User: The target is the bacterial molybdopterin synthase catalytic subunit.

Target sequence: MILVDITDSVLDPLIALGHCCADSHGAADLFIGRVRNLNEGRPVTAVSYDLHPVLCRNIFEKISQEALEQWGEHIHVFLAHRQGRLDVGEASVIAAVSSPHRAHSFEACRYLVEQMKVRAPIWKQEHYVDGDSEWIKGHVLRNPA

Starting binder: RRIFKVEFDGDFNREEVFAAIDRIFEENGLTENSIVEAAEFYEEDGKWVLEIVVGDDVFEIRR

Here is the predicted structure of the unmutated complex.
């Protein structure tokens, strides 16, 4: 059972855990990526994220289907990314998996996060105390040469 | 599977990249049910390239 989202709303870990729940599932695992107050030694006040919603949702769905293929079609998978301006401490991404036993929850949840970072094009801009960065391609770089 | 490429010169912005994605989806009948394996944005020969890899099948809608 898969739930994926690209949203400009606050991400709620309780929604992820509510989806990642079944009577036969003794384990759930949750990953939260948050905006930090420091980047490369510079104080940060916020980060802006920009994602194409339809494209990235389709990619998140594919990654989630691959997790079901690898760890069982019975697992529950949640993968969501927030877009827009996020203050320090706000969650930019939540990934969650529930499964009968803990090993598959750990492995599948890690897969969701690592695959998202390499396959989904996500732009970010750091808002430093002393000035903004340029928009940075935070995830996908393919070097053809 | 199908691969779509769009090239961008040095005077483009993210909104132009997003508009190109929208056009690819519209012109090729792609929807929220389409399989997209990856989308990459990379530099090649002084130009930026958006490359989208789309599968042949569609997802079954199960929630």
């Amino acid at each position: 059972m898969i739930l994926v989202d690209i949203t400009d709303s606050v991400l709620d870990p309780l929604i992820a855990l509510g989806h990642c729940c079944a009577d036969s599932h003794g384990a759930a695992d949750l990953f939260i990526g948050r905006v930090r107050n420091l980047n490369e030694g510079r104080p940060v006040t916020a980060v802006s994220y920009d994602l194409h919603p339809v494209l990235c949702r389709n990619i998140f769905e594919k990654i989630s289907q691959e997790a079901l293929e690898q760890w069982g079609e019975h697992i529950h998978v949640f993968l969501a990314h927030r877009q827009g301006r996020l203050d320090v401490g706000e969650a930019s991404v939540i990934a969650a998996v529930s499964s009968p036993h803990r090993a598959h929850s750990f492995e599948a949840c890690r897969y969701l996060v690592e695959q998202m970072k390499v396959r989904a094009p996500i732009w970010k801009q750091e808002h430093y105390v002393d000035g903004d960065s340029e928009w940075i391609k935070g995830h996908v770089l393919r070097n053809p040469a | 599977r199908r691969i779509f490429k769009v090239e961008f010169d040095g005077d483009f912005n993210r909104e132009e990249v997003f508009a190109a994605i929208d056009r690819i989806f519209e012109e090729n009948g792609l929807t929220e049910n389409s399989i997209v394996e990856a989308a990459e944005f990379y530099e090649e020969d002084g130009k930026w390239v958006l490359e989208i890899v789309v599968g042949d099948d569609v997802f079954e809608i199960r929630r």

Model: All structures and binding effects here are predicted by computation, and none is measured in a laboratory.

User: What does V17->I + F18->L do to the binder's first helix?

Model: Beforehand, V17 rests on the target's W123, and F18 on its D50, L51, H52 and W123. The mutated design ranks better and becomes the working design. I17 and L18 keep those contacts except the one with D50, which the binder's R14 now packs against. A smaller hydrophobic residue at 18 may leave R14 more room, though either mutation could account for the gain.

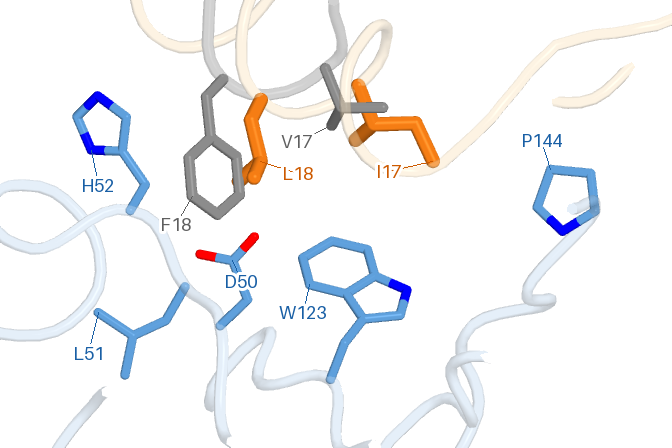
V17->I + F18->L near target D50, L51, H52 and W123, with old side chains gray, new ones orange and target residues blue. Only one of the repeated predictions is pictured each time, with dashes for its possible hydrogen bonds; the description keeps to bonds found in a majority of the models.

User: Binder loop residue F12 has no steady partner, while L18 lies against the target's L51, H52 and W123. How does F12->W + L18->R fare?

Model: Predicted affinity decreases. W12 reaches the target's W123, W135 and I136, and R18 trades the leucine's packing for a salt bridge with D50. The new charge pair may not repay the lost hydrophobic cover, but the two effects cannot be separated.

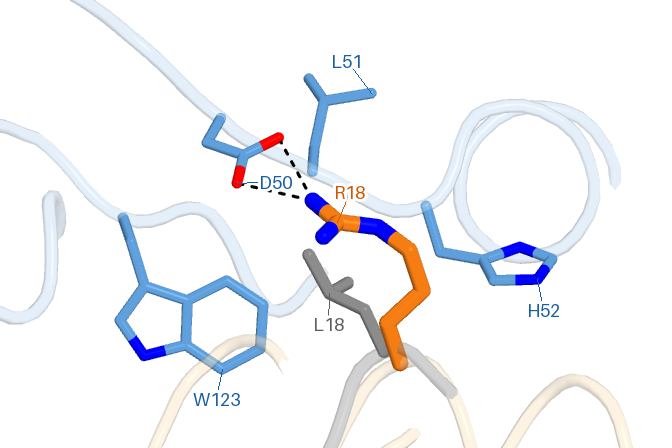
L18->R beside target D50, L51, H52 and W123.

User: What about F12->L + E32->Q, where binder loop residue E32 only grazes the target's V54, R57 and N58?

Model: This is a large predicted loss. L12 finds no steady partner, and Q32 grazes the same residues. Elsewhere, binder V36 leaves target I59, and binder E37 loses a salt bridge with target K62. Removing a negative charge near R57 might matter, but the contacts do not explain so large a drop.

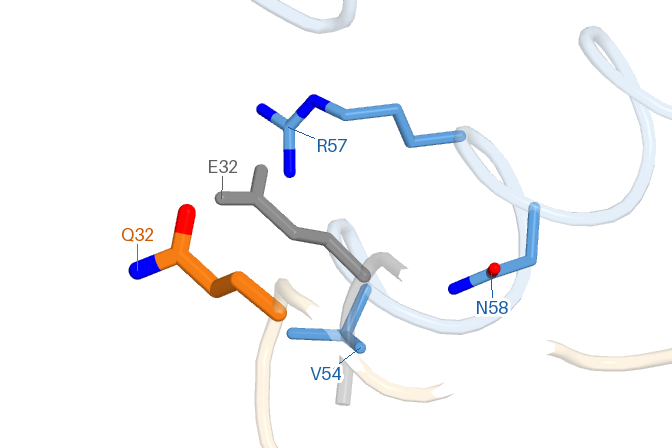
E32->Q near target V54, R57 and N58.

User: On the binder's second strand, E40 just brushes the target's L141. What happens with E40->Y?

Model: The design is more likely to bind, by the model, so Y40 joins the working design. The tyrosine only skims the target's V118 and R142. Nearby, however, binder E37 gains a backbone hydrogen bond to target R119 while losing its salt bridge with K62. Binder A38 also settles on R119, and I35 on K62. Tyrosine suits β-strands, so it may help by seating this stretch against the target.

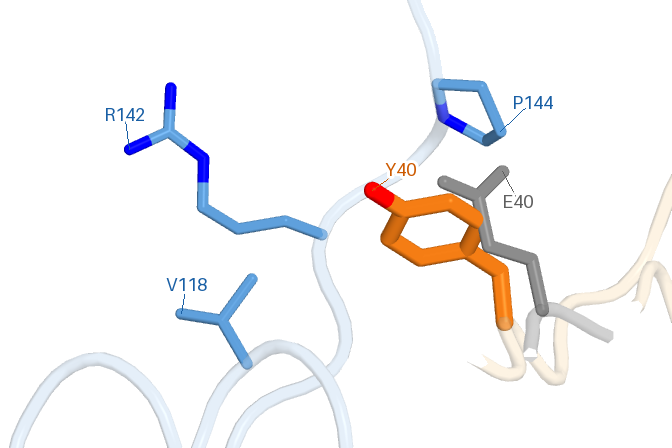
E40->Y near target V118, R142 and P144.

User: In this working design, the binder's F12 lies on the target's W123 and W135. How does F12->Y compare?

Model: It ranks worse. Y12 leaves both tryptophans and makes only a glancing contact with target G138. The added hydroxyl may make the ring less suited to that aromatic patch.

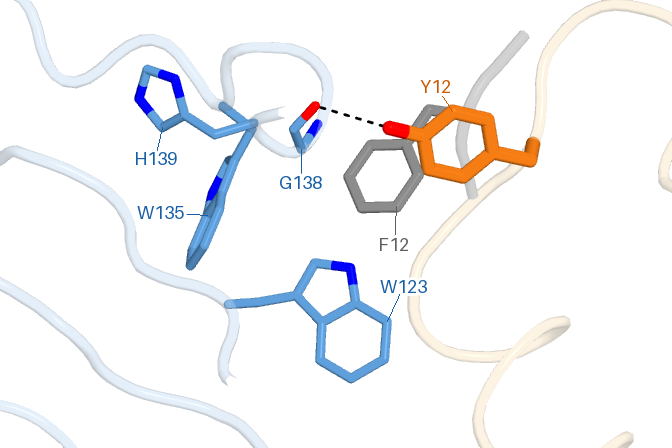
F12->Y with target W123, W135, G138 and H139.

User: And A39->T, in the binder's second strand?

Model: A39 nestles against the target's L55 and P121, and its backbone hydrogen-bonds to the backbone of R119. With threonine, predicted affinity decreases sharply. T39 loses that bond and sits only loosely against its neighbors, while binder A38 comes off R119. The site probably has room for little more than a methyl group, so a larger side chain pushes the backbones apart.

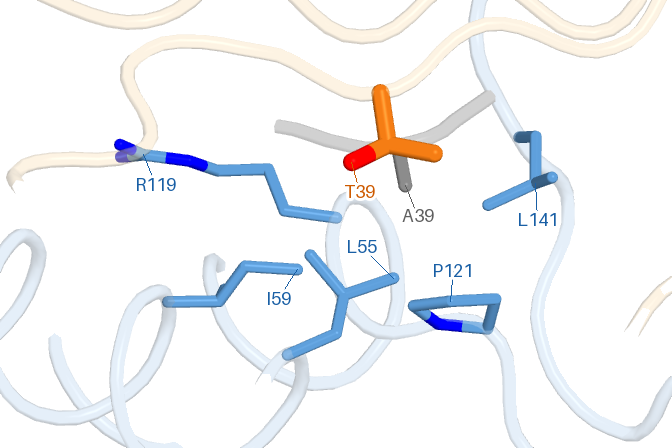
A39->T among target L55, I59, R119, P121 and L141.

User: The binder's F25, in the first helix, covers the target's V54 and L55, and I52, in the third strand, lightly touches L55. What comes of F25->R + I52->R?

Model: The pair is predicted to be strongly deleterious. No reliable binding arrangement emerges, so new contacts cannot be assigned. Placing charged side chains at a hydrophobic patch is plausibly costly, and it could also disturb the binder's own core.

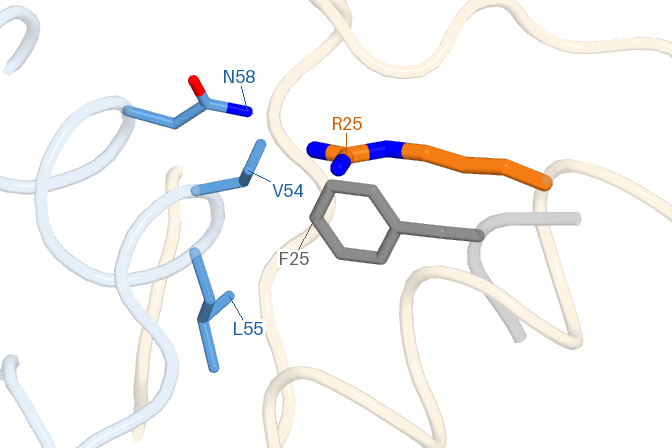
F25->R overlaid on the working design's pose, beside target V54, L55 and N58.

User: Binder loop residue S34 makes a backbone hydrogen bond with the target's N58. Does S34->T change anything?

Model: It is predicted to be neutral, and the working design keeps serine. T34 preserves the bond, and binder I52 packs more fully on target L55. Threonine is small and carries a hydroxyl like serine, which may be why the loop tolerates it.

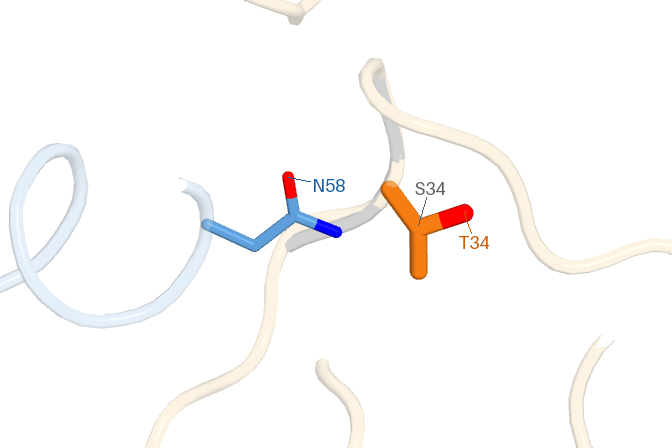
S34->T beside target N58.

User: Suppose we combine F12->Y + I17->V. Both binder residues currently touch the target's W123, and F12 also touches W135.

Model: That design ranks about the same and is not carried forward. V17 still meets W123, while Y12 only brushes W123 and K137. Since F12->Y alone is a predicted loss, valine may offset it, although the contacts do not show how.

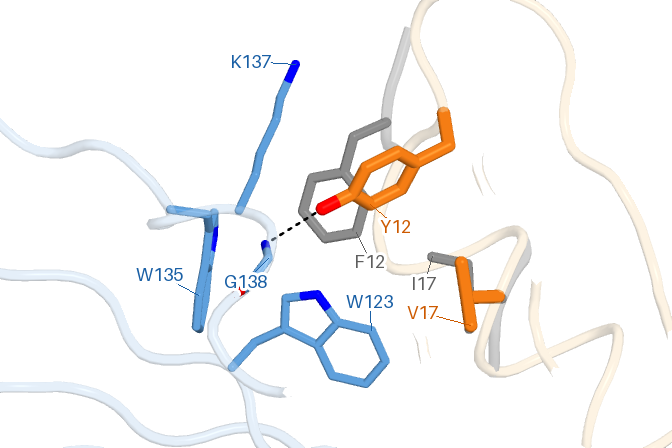
F12->Y + I17->V near target W123, W135, K137 and G138.

User: What is the effect of R14->E + S34->L?

Model: The binder's R14, in the first helix, forms a salt bridge with the target's D50 and lies across W123 and W135, while S34 bonds to N58. The mutated design is much less likely to bind, by the model. E14 puts a negative charge beside D50 and loses W123. L34 loses the backbone bond to N58, as does binder T31. Charge repulsion and a displaced loop could both contribute.

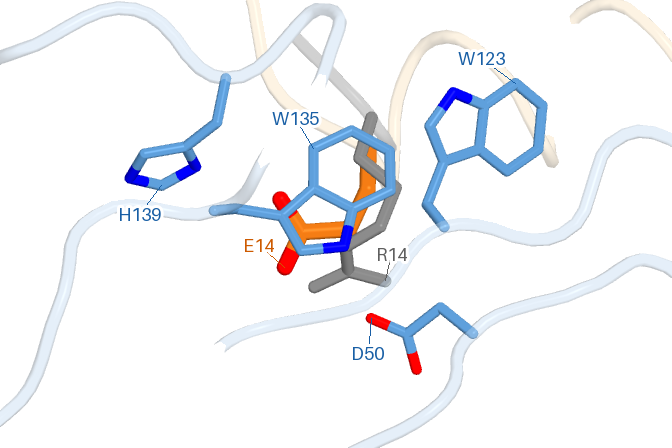
R14->E near target D50, W123, W135 and H139.

User: That loop residue, T31, has its own backbone bond to the target's N58, and binder strand residue F41 sits on the target's W123 and K137. How about T31->P + F41->I?

Model: It ranks far worse, and the model cannot place the binder with confidence. Proline restricts the backbone and lacks an amide hydrogen, while isoleucine lacks the flat ring that lies against W123. Either change might be responsible.

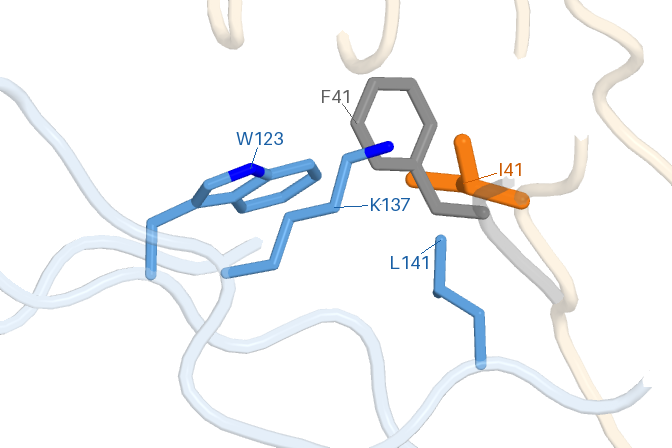
F41->I near target W123, K137 and L141.

User: With S34 bonded to the target's N58 and A39 to its R119, what does S34->Q + A39->Q do?

Model: The result is a heavy predicted loss. Q34 keeps its bond. Q39 still touches target P121 but loses L55 and the backbone bond, and binder E37 and A38 also detach from R119. Together with the threonine result, this suggests crowding at position 39, though Q34 may contribute.

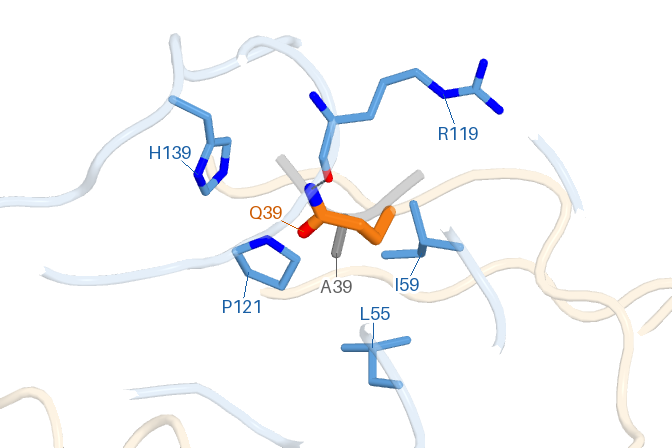
A39->Q among target L55, I59, R119, P121 and H139.

User: Binder loop residue V36 fits against the target's L55, N58 and I59, and A38 against its R119. What follows from V36->W + A38->V?

Model: Predicted affinity decreases steeply, and no dependable pose is found. Both mutations add bulk where the chains are already close. Tryptophan may be too large for the valine's niche, but it is not tested alone.

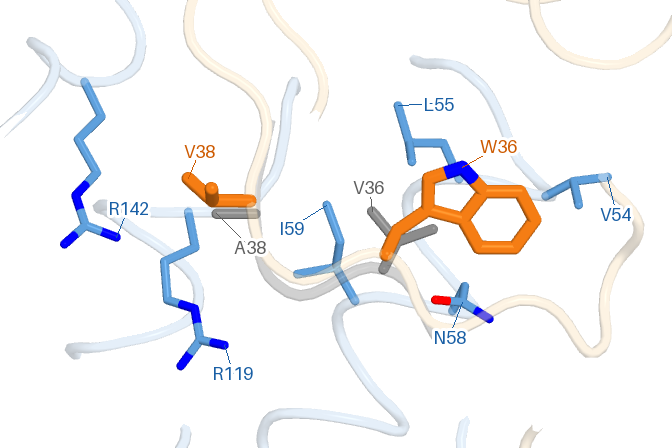
V36->W + A38->V near target L55, N58, I59 and R119.

User: How does F12->L + D22->P turn out? F12 is on the target's W123 and W135, and binder helix residue D22 hydrogen-bonds to its H52.

Model: This design ranks much worse. L12 leaves the tryptophans and barely reaches target K137. P22 touches H52 without the hydrogen bond, and proline may also distort the helix, so either mutation offers a possible cause.

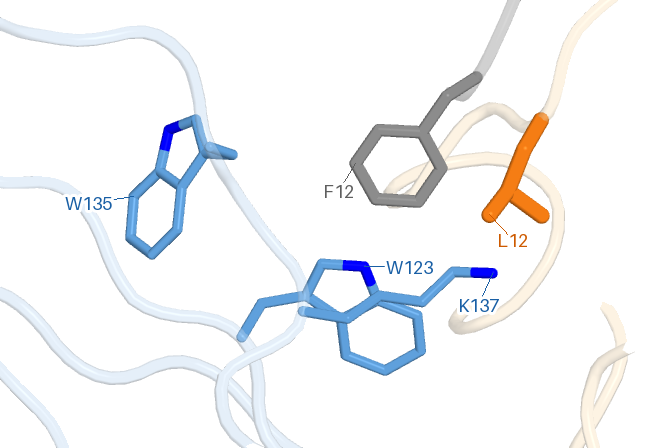
F12->L near target W123, W135 and K137.

User: What about F12->Y + S34->A, again starting from F12 on the target's tryptophans and S34 bonded to its N58?

Model: The combination is predicted to be highly deleterious. Y12 has no steady target contact, and A34 loses the backbone bond. The drop exceeds that of F12->Y alone, suggesting that alanine adds a cost, perhaps because serine's polar side chain helps shape the loop.

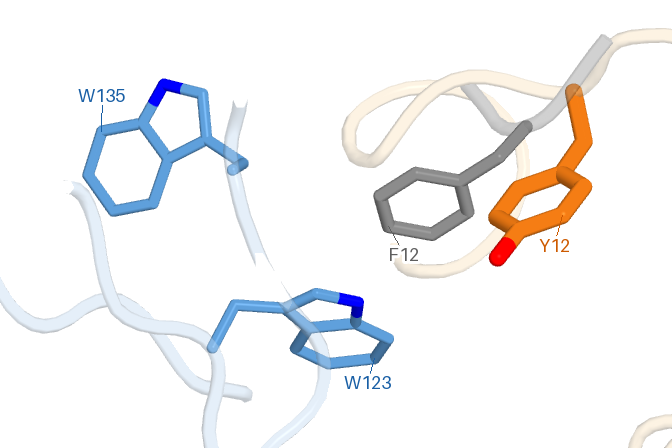
F12->Y beside target W123 and W135.

User: The binder's F25 covers the target's V54 and L55, while E37 leans on its K62 and makes a backbone bond with R119. What does F25->Y + E37->S give?

Model: It gives a predicted gain and becomes the working design. Y25 keeps the packing and adds a hydrogen bond to target N58, although binder S34 loses its own. S37 retains the R119 bond but leaves K62, which now forms a salt bridge with binder D56. Either new polar contact could help, and neither mutation is tested alone.

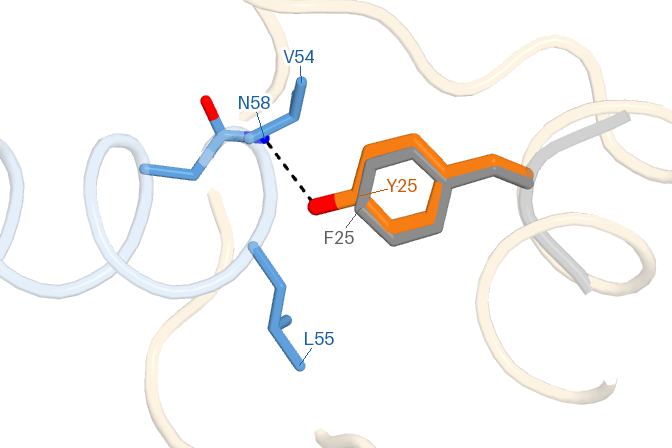
F25->Y beside target V54, L55 and N58.

User: Which design is best overall?

Model: The one carrying V17->I + F18->L + F25->Y + E37->S + E40->Y. It ranks far better than the starting binder, and its interface is predicted with confidence.

Final binder: RRIFKVEFDGDFNREEILAAIDRIYEENGLTENSIVSAAYFYEEDGKWVLEIVVGDDVFEIRR

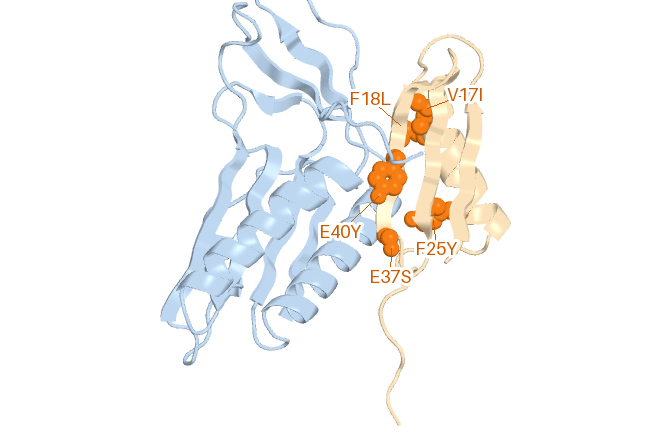
The final complex, with the target pale blue, the binder pale orange and side chains that differ from the start as orange spheres.

User: So what does this target want from a binder?

Model: The predictions favor a helix and a strand lying across a largely hydrophobic surface. On the binder's helix, they favor arginine at 14 opposite target D50, aliphatic residues at 17, 18 and 21 around target W123, H52 and L55, and aspartate at 22 for H52. An aromatic ring at 25 covers target V54 and L55, with tyrosine also reaching N58.

On the binder's strand, the clearest preference is alanine at 39, which appears to let the backbone bond to target R119. Small residues at 37 and 38 accompany it, and tyrosine is favored over glutamate at 40. In the loops, the best design has valine at 36 against target L55 and I59, threonine at 31 bonded to N58, and aspartate at 56 paired with K62. Serine or threonine suits 34. Phenylalanines at 12 and 41 flank target W123.

The predictions disfavor enlarging 39. They also argue against bulk at 36 and 38, a negative charge at 14, arginine at 18, 25 or 52, and proline at 22 or 31, though those warnings are less certain because each comes from paired mutations.